# Fitting an antibody to a helical face of an XRE family regulator

A protein surface that mixes hydrocarbon with charge sets a binder two tasks. Nonpolar side chains must be covered closely enough to displace water, while nearby charged groups must either stay wet or find a partner. The largely helical site studied here, on a bacterial XRE family transcriptional regulator, posed both tasks to an antibody Fv.

Target sequence: MNKIEFLQDLGFAIKVARLRQKMSQERLAELSDCSMSYIGFVERGEKSISLYNFLKIANVLNLDLGKFLGDYKF

Starting Fv: VH: EVQLVESGGGLVQPGGSLRLSCAASGFTYRFQITHWVRQAPGKGLEWVAVVIGQYDYENYADSVKGRFTISADTSKNTAYLQMNSLRAEDTAVYYCSRRKRPYSNAFDYWGQGTLVTVSS VL: DIQMTQSPSSLSASVGDRVTITCRASQDIGNNLAWYQQKPGKAPKLLIYSADTLQSGVPSRFSGSRSGTDFTLTISSLQPEDFATYYCQQSGGDSFEGTFGQGTKVEIK

Modelled complex:
Amino acid sequence: MNKIEFLQDLGFAIKVARLRQKMSQERLAELSDCSMSYIGFVERGEKSISLYNFLKIANVLNLDLGKFLGDYKF
Amino acid sequence: EVQLVESGGGLVQPGGSLRLSCAASGFTYRFQITHWVRQAPGKGLEWVAVVIGQYDYENYADSVKGRFTISADTSKNTAYLQMNSLRAEDTAVYYCSRRKRPYSNAFDYWGQGTLVTVSS
Amino acid sequence: DIQMTQSPSSLSASVGDRVTITCRASQDIGNNLAWYQQKPGKAPKLLIYSADTLQSGVPSRFSGSRSGTDFTLTISSLQPEDFATYYCQQSGGDSFEGTFGQGTKVEIK
Repeated sequence: MNKIEFLQDLGFAIKVARLRQKMSQERLAELSDCSMSYIGFVERGEKSISLYNFLKIANVLNLDLGKFLGDYKF
Repeated sequence: EVQLVESGGGLVQPGGSLRLSCAASGFTYRFQITHWVRQAPGKGLEWVAVVIGQYDYENYADSVKGRFTISADTSKNTAYLQMNSLRAEDTAVYYCSRRKRPYSNAFDYWGQGTLVTVSS
Repeated sequence: DIQMTQSPSSLSASVGDRVTITCRASQDIGNNLAWYQQKPGKAPKLLIYSADTLQSGVPSRFSGSRSGTDFTLTISSLQPEDFATYYCQQSGGDSFEGTFGQGTKVEIK
């Protein structure tokens, strides 16, 4: 899996998790201490998310990290 | 080879119900993002609904909200459209469609369509 | 809600003609626009995605472009097999809805 495809898949999973909770990008940005534009770029796979920012977002969305990251091999 | 096959169309009276199925094969993509798109005779394409079964996400066009329910059985690689309270204006060929990737910005795969006729 | 306004609704052209079809989005959709070809009795076929990217197996006479919220499908030299109905579609919104334009029928002159 190349980097672009991975970032798009990761960003898509974040977007779906947020939308499932009926949460706006603005609200996710507020709760995760990120800018709204950053959330947008991350969801579209246009930015390499840092581990720290990913964990903040995952905590807000209450993601099961084991299930969410799954069987990816690099 | 990826294939999508719709089934369950037919003739039904107004107020009736039908359940459409979209069976996919040859698909190994992690996210099963299935759309239904319909086309009334002589008319254009109209998006109806989407399901992302892995995340229990679904959404509907306003014209069908409250009457149609989309669902998925990801273990069978199959999506369903339960259509209740059918009206004459629901008469159309119903296509199922899938994206190859989440952000391909397009519906890459289409079934052959199944005809639903709502008539007295 | 995003609306897609497609024009013209129909056109007549001869083999070899350059054909241009336009689509306007009611708001900024970035490059989240696709073009489809549909022949009678058949499912739509994807031609262009991401506004200007040609789908694999589609002839190079098809091209797409974007200027702001205006999108254009061009067929540089129309062939007999290109007589069909063409649709634009946006599909990048939070609702995942796939809003289609009303279609353009390309007929033989």

All structures and binding outcomes described here came from computation, and none was measured. Numbering is sequential along each chain. Antibody residues carry the prefix VH or VL, and residues without a prefix belong to the target.

At the outset, VH Phe31, VH Ile33, VH Ile52, VH Pro102, VH Tyr103 and VL Phe96 surrounded Phe12. Beside this cluster, VH Arg101 paired with Asp9, and VL Asp94 with Lys15 and Arg18. Each design was made from, and compared with, the best one so far, called the template.

## 1. VH R30N

With VH R30N, the Fv was neither a better nor a poorer predicted binder. The arginine, in CDR-H1, had lain against Tyr72 and hydrogen-bonded to it and to the Phe68 backbone. The shorter asparagine only grazed Asp71, so those bonds appeared dispensable in this setting.

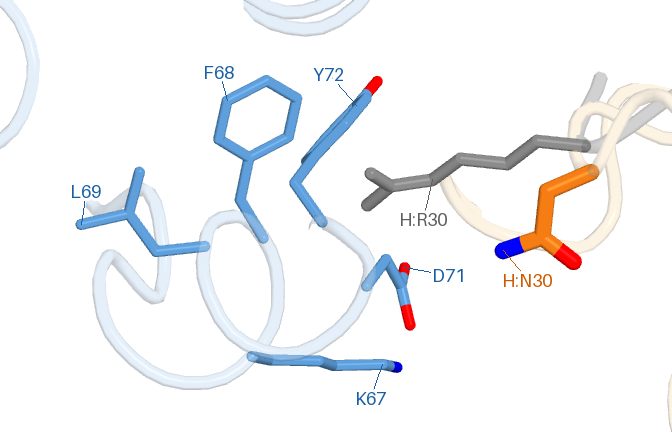
VH R30N near Phe68, Asp71 and Tyr72, with the old side chain gray, the new one orange and target residues blue. Only one of the repeated predictions is pictured each time, with dashes for its possible hydrogen bonds; the description keeps to bonds found in a majority of the models.

## 2. VH F31R, Y55W and D56V

Combining VH F31R, Y55W and D56V gave a poorer predicted binder. VH Phe31 had covered Asp9, Phe12 and Ala13, VH Tyr55 had touched Val16, and the VH Asp56 backbone had bonded to Arg20. The variant could not be placed reliably. Charge beside Phe12 may have been costly, but no substitution was isolated.

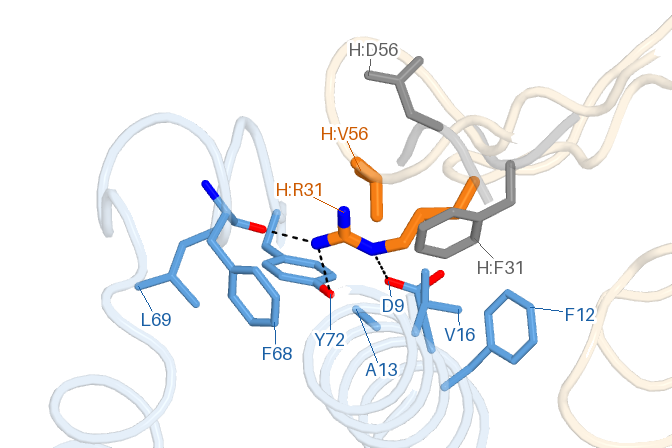
VH F31R and D56V, with target residues including Asp9, Phe12, Ala13 and Val16.

## 3. VL G92N

VL G92N left predicted binding about level. Neither residue at this CDR-L3 position kept a steady hold on the target. Elsewhere, a new backbone hydrogen bond from VH Gln54 to Lys67 accompanied the loss of packing between VH Tyr103 and Arg44.

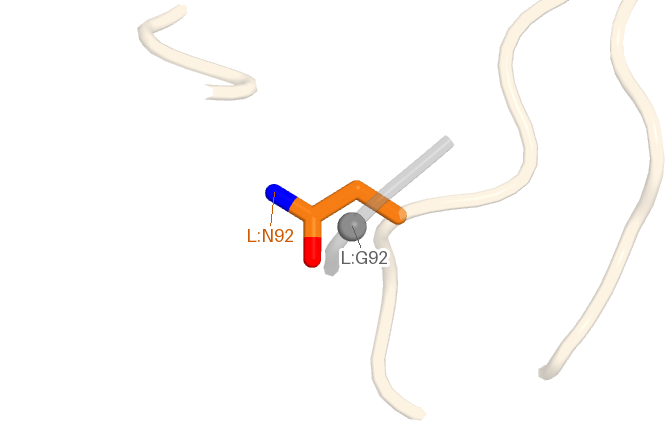
VL G92N, with no target residue near enough to draw.

## 4. VH D56E

The VH D56E design was a comparable predicted binder. In CDR-H2, the aspartate's backbone bond to Arg20 gave way to packing and a salt bridge from the longer glutamate. An exposed ion pair often barely repays the water it displaces, which may explain the even exchange.

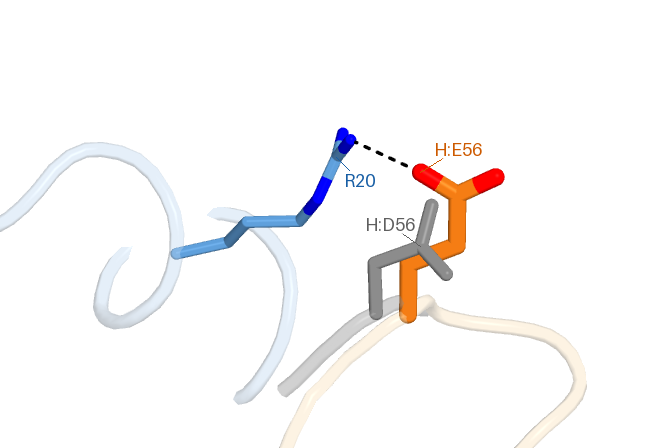
VH D56E beside Arg20.

## 5. VH Y57G and P102A

Together, VH Y57G and P102A made little difference to predicted binding. Glycine gave up the tyrosine's contact with Leu19, while alanine in CDR-H3 still touched Phe12, as proline had. VH Tyr55 now reached Leu19 and VH Phe31 reached Val16, so neighbours may have compensated for the missing ring.

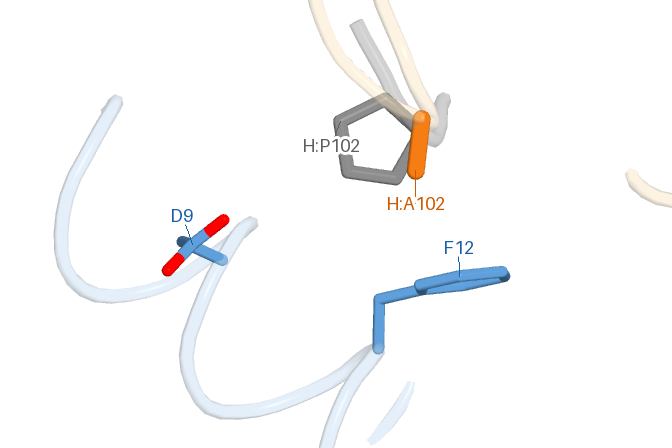
VH P102A with Asp9 and Phe12.

## 6. VH F31S, Y55E and D56S

A poorer predicted binder resulted from VH F31S, Y55E and D56S, and its position on the target was uncertain. Polar groups replaced the two rings that had covered Phe12, Ala13 and Val16. Losing that nonpolar cover was a plausible cause, although the three effects could not be separated.

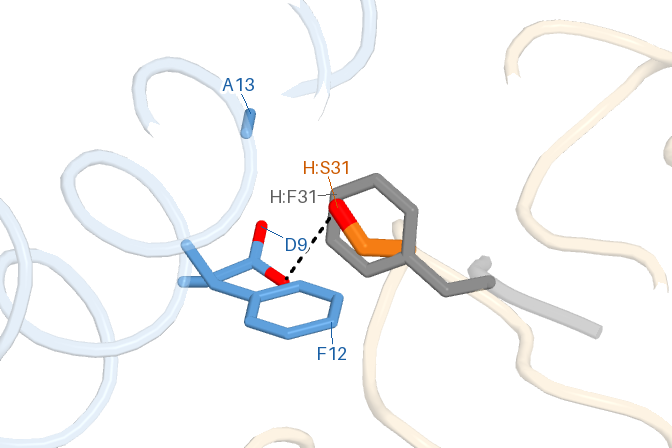
VH F31S with Asp9, Phe12 and Ala13.

## 7. VH I52E and P102Y

VH I52E with P102Y produced a much poorer predicted binder. Both original residues had rested on Phe12, and no dependable arrangement emerged without them. A carboxylate in the nonpolar cluster, a bulky ring in place of compact proline, or both could have been responsible.

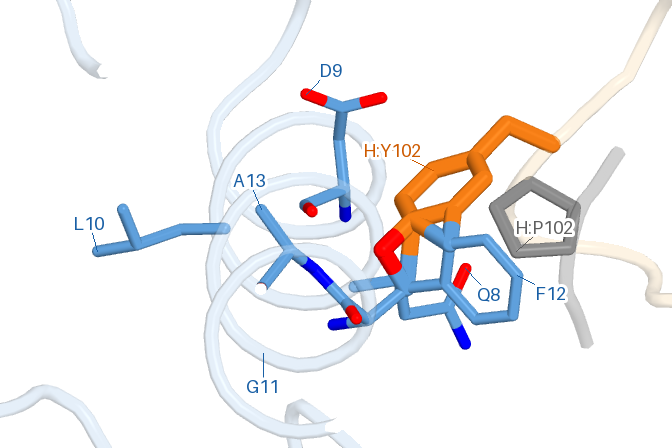
VH P102Y beside the target stretch from Gln8 to Ala13.

## 8. VH I33V and R101N

Carrying VH I33V and R101N, the Fv was an equivalent predicted binder. Valine preserved the contact with Phe12. Asparagine lost the arginine's hydrogen bonds to Gln8 and the Glu5 backbone, along with its salt bridge to Asp9. However, VH Arg30 now paired with Asp9, possibly standing in for the missing charge.

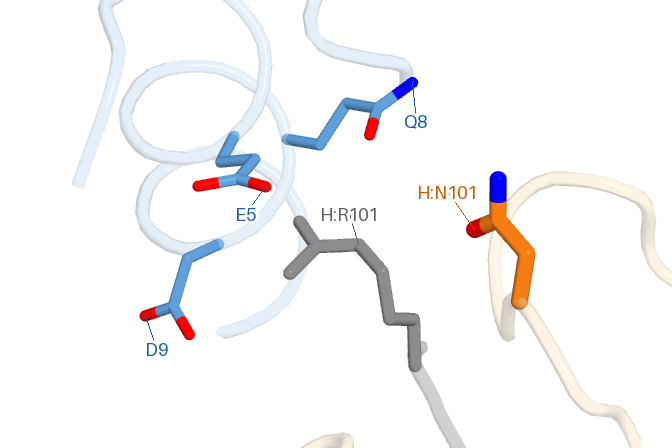
VH R101N with Glu5, Gln8 and Asp9.

## 9. VH Y57D

On its own, VH Y57D made a poorer predicted binder. The tyrosine had lain against Leu19, whereas the variant had no trustworthy placement. Since glycine had been tolerated here in design 5, the likelier problem was a carboxylate beside a nonpolar patch, rather than the absent ring.

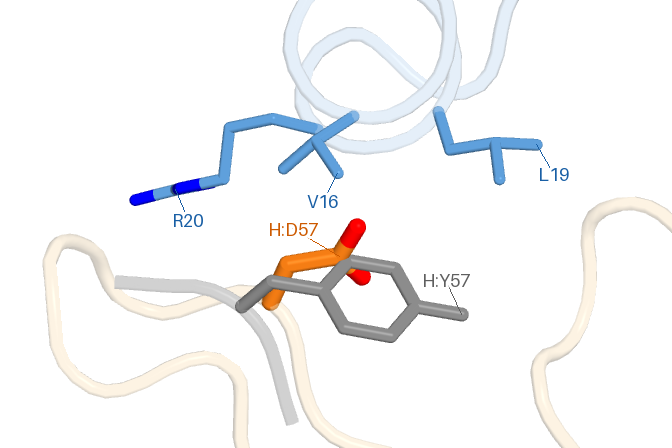
VH Y57D laid onto the template's pose, near Val16, Leu19 and Arg20.

## 10. VH F31L, I52L and Y103W

The design bearing VH F31L, I52L and Y103W was a poorer predicted binder. All three positions had touched Phe12, and VH Tyr103 had also bonded to the Glu43 backbone. The new complex was poorly defined. Because the replacements stayed hydrophobic, the result suggested that shape mattered somewhere in this group.

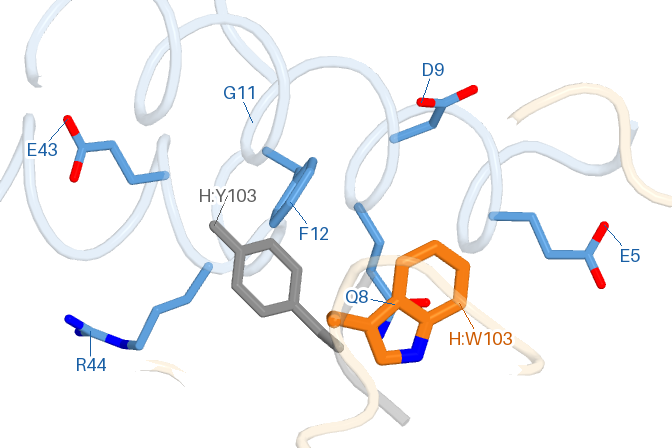
VH Y103W with target residues including Gln8, Phe12, Glu43 and Arg44.

## 11. VH Y29G, R101N and N105P

Predicted binding held about steady with VH Y29G, R101N and N105P. VH Tyr29 had only brushed Asp9, VH Asn105 had lacked a lasting contact, and none of the new residues engaged the target. As in design 8, VH Arg30 took over the salt bridge to Asp9, this time giving up its hydrogen bond to Tyr72.

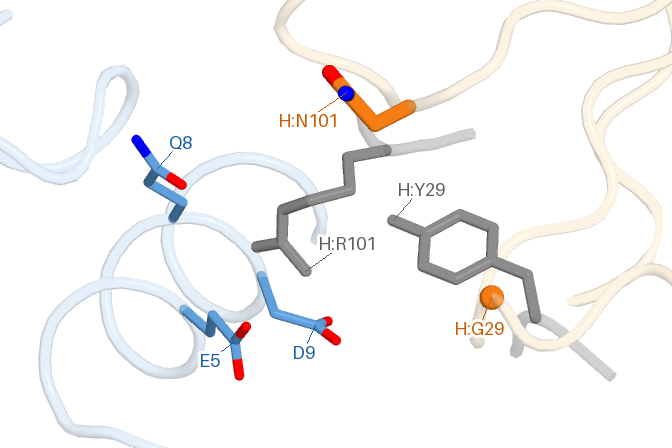
VH R101N and Y29G with Glu5, Gln8 and Asp9.

## 12. VH Y29G and D56G, VL G93A

VH Y29G, VH D56G and VL G93A yielded a better predicted binder, which became the template. VH Gly29 made no steady contact, and VH Gly56 kept the backbone bond to Arg20, which needs no side chain. VL Ala93 formed a backbone hydrogen bond to Lys15, which glycine had barely reached, and VH Arg30 gained packing on Asp9. Alanine may have steadied CDR-L3, but the credit belonged to the set.

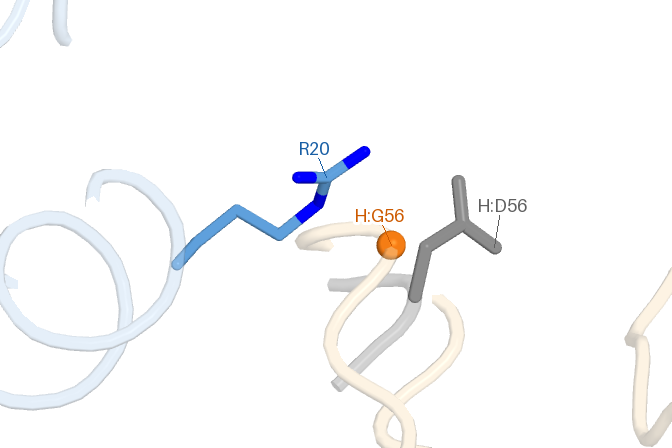
VH D56G beside Arg20.

## 13. VH R30Y and Y103V, VL F96I

Introducing VH R30Y, VH Y103V and VL F96I led to a poorer predicted binder. In the new template, VH Arg30 had paired with Asp71 and contacted Asp9, Phe68 and Tyr72; tyrosine met only Asp71, without a charge. VH Val103 still touched Gln8 but lost Phe12 and the Glu43 bond. VL Ile96 retained Phe12 and Leu19, while VL Asp94 lost its salt bridge to Lys15. Any of these losses could have contributed.

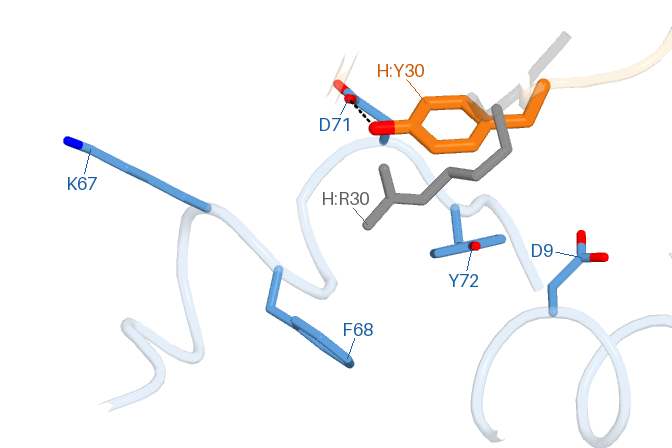
VH R30Y with Asp9, Phe68, Asp71 and Tyr72.

## 14. VH R101T

The single substitution VH R101T gave a poorer predicted binder. Threonine stood clear of the target, abandoning the salt bridge to Asp9. Unlike in the asparagine designs, VH Arg30 formed no replacement bridge, and it also lost Asp71. VH Tyr103 came away from Phe12. Leaving Asp9 unpaired seemed to loosen the wider interface.

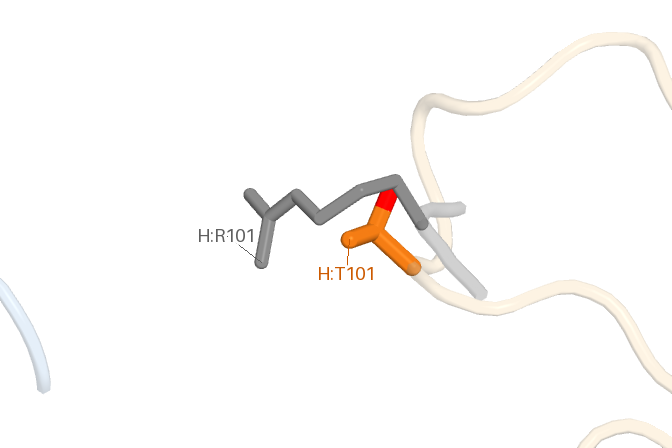
VH R101T, with the old binder laid onto the new pose and no target residue within drawing range.

## 15. VH R30K

A better predicted binder came from VH R30K, and it was adopted as the template. Like arginine, lysine packed against Asp9, Phe68, Asp71 and Tyr72, bonded to the Phe68 backbone and paired with Asp71. The unchanged contacts did not explain the gain.

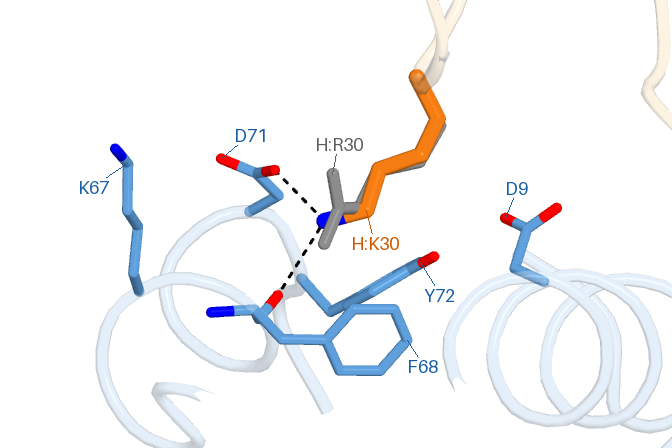
VH R30K with Asp9, Phe68, Asp71 and Tyr72.

## 16. VH F31Y and Y55L

With VH F31Y and Y55L, the Fv became a better predicted binder, and both substitutions entered the template. VH Tyr31 kept a ring against Asp9 and Phe12, relinquished Ala13 and added a hydrogen bond to the Asp9 backbone. VH Leu55 held Ala13 and Val16 and also reached Phe12. VH Gln54 gained a backbone bond to Lys67. The pair plausibly added polar anchoring while improving nonpolar cover, though neither was tested alone.

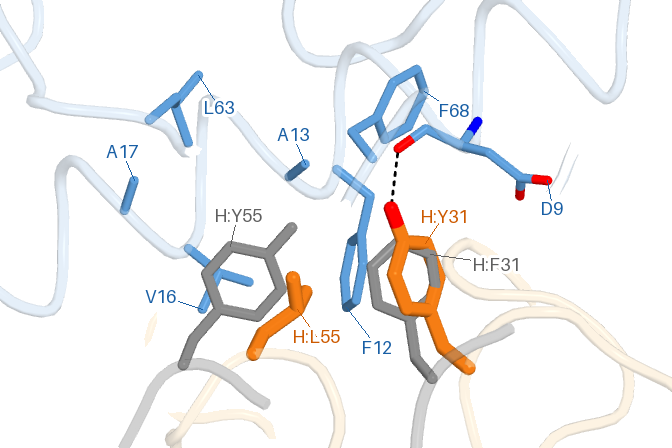
VH Y55L and F31Y with target residues including Asp9, Phe12, Ala13 and Val16.

## 17. VH R101I

VH R101I made a far poorer predicted binder. Isoleucine replaced neither the arginine's hold on Glu5 nor its salt bridge to Asp9, and VH Lys30 lost Phe68 and its pairing with Asp71. As with threonine, no other cation stepped in at Asp9, which probably contributed to the decline.

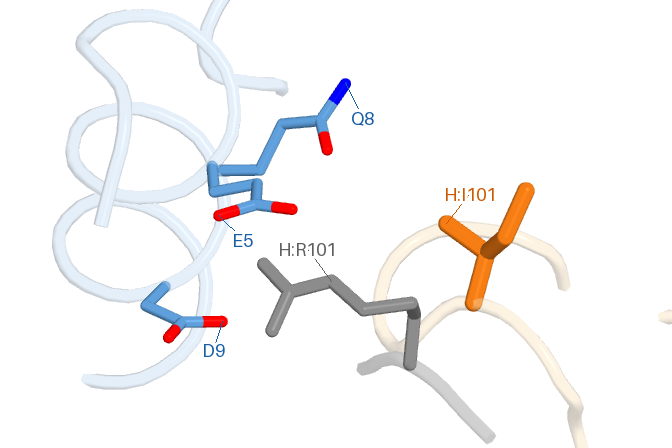
VH R101I with Glu5, Gln8 and Asp9.

## 18. VH Y103T and D108H, VL F96L

The combination of VH Y103T, VH D108H and VL F96L was a poorer predicted binder. Threonine kept Gln8 and Arg44 but lost the tyrosine's reach to Phe12, Lys15 and Glu43. VL Leu96 retained Phe12 and Leu19 but not Val16, and VH position 108 stayed out of contact. Shrinking two aromatic side chains probably thinned the packing, though their shares were unresolved.

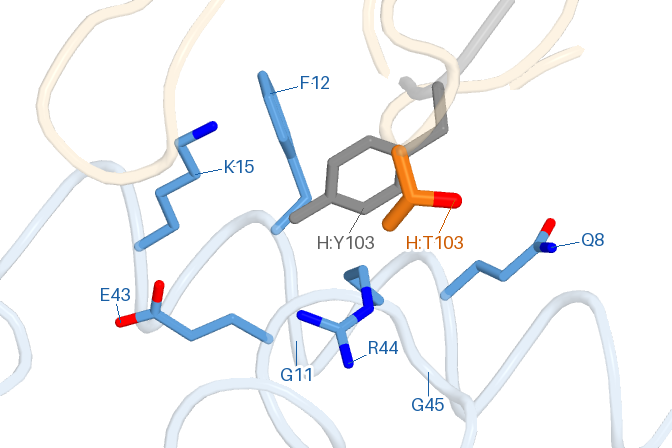
VH Y103T with target residues including Gln8, Phe12, Lys15, Glu43 and Arg44.

## What the predictions favored

Design 16 was the best overall, a far better predicted binder than the starting Fv, with a confidently modelled interface. It carried VH Y29G, R30K, F31Y, Y55L and D56G, together with VL G93A.

Final Fv: VH: EVQLVESGGGLVQPGGSLRLSCAASGFTGKYQITHWVRQAPGKGLEWVAVVIGQLGYENYADSVKGRFTISADTSKNTAYLQMNSLRAEDTAVYYCSRRKRPYSNAFDYWGQGTLVTVSS VL: DIQMTQSPSSLSASVGDRVTITCRASQDIGNNLAWYQQKPGKAPKLLIYSADTLQSGVPSRFSGSRSGTDFTLTISSLQPEDFATYYCQQSGADSFEGTFGQGTKVEIK

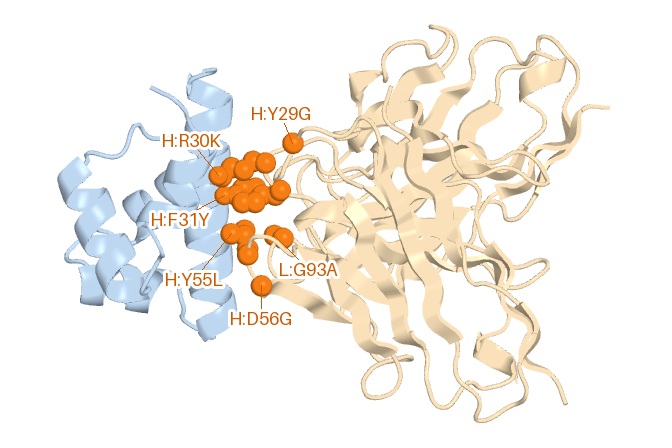
The final complex, with the target pale blue, the binder pale orange and side chains that differ from the start as orange spheres.

The predictions favored close nonpolar cover of Phe12, extending to Ala13, Val16 and Leu19. This came from aromatic rings at VH 31, VH 103 and VL 96, aliphatic side chains at VH 33, 52 and 55, and a compact residue at VH 102. Much of that evidence came from grouped substitutions, so it supported the pattern more firmly than any single choice.

Around this core, the favored arrangement paired VH Arg101 with Asp9, VH Lys30 with Asp71 and VL Asp94 with Lys15. Tyrosines at VH 31 and 103 also bonded to the target's backbone, while small residues sufficed for main-chain bonds at VH 56 and VL 93. The changes to avoid, on these predictions, were placing charge against the nonpolar patch, reshaping several Phe12 contacts at once, and leaving Asp9 without a positive partner.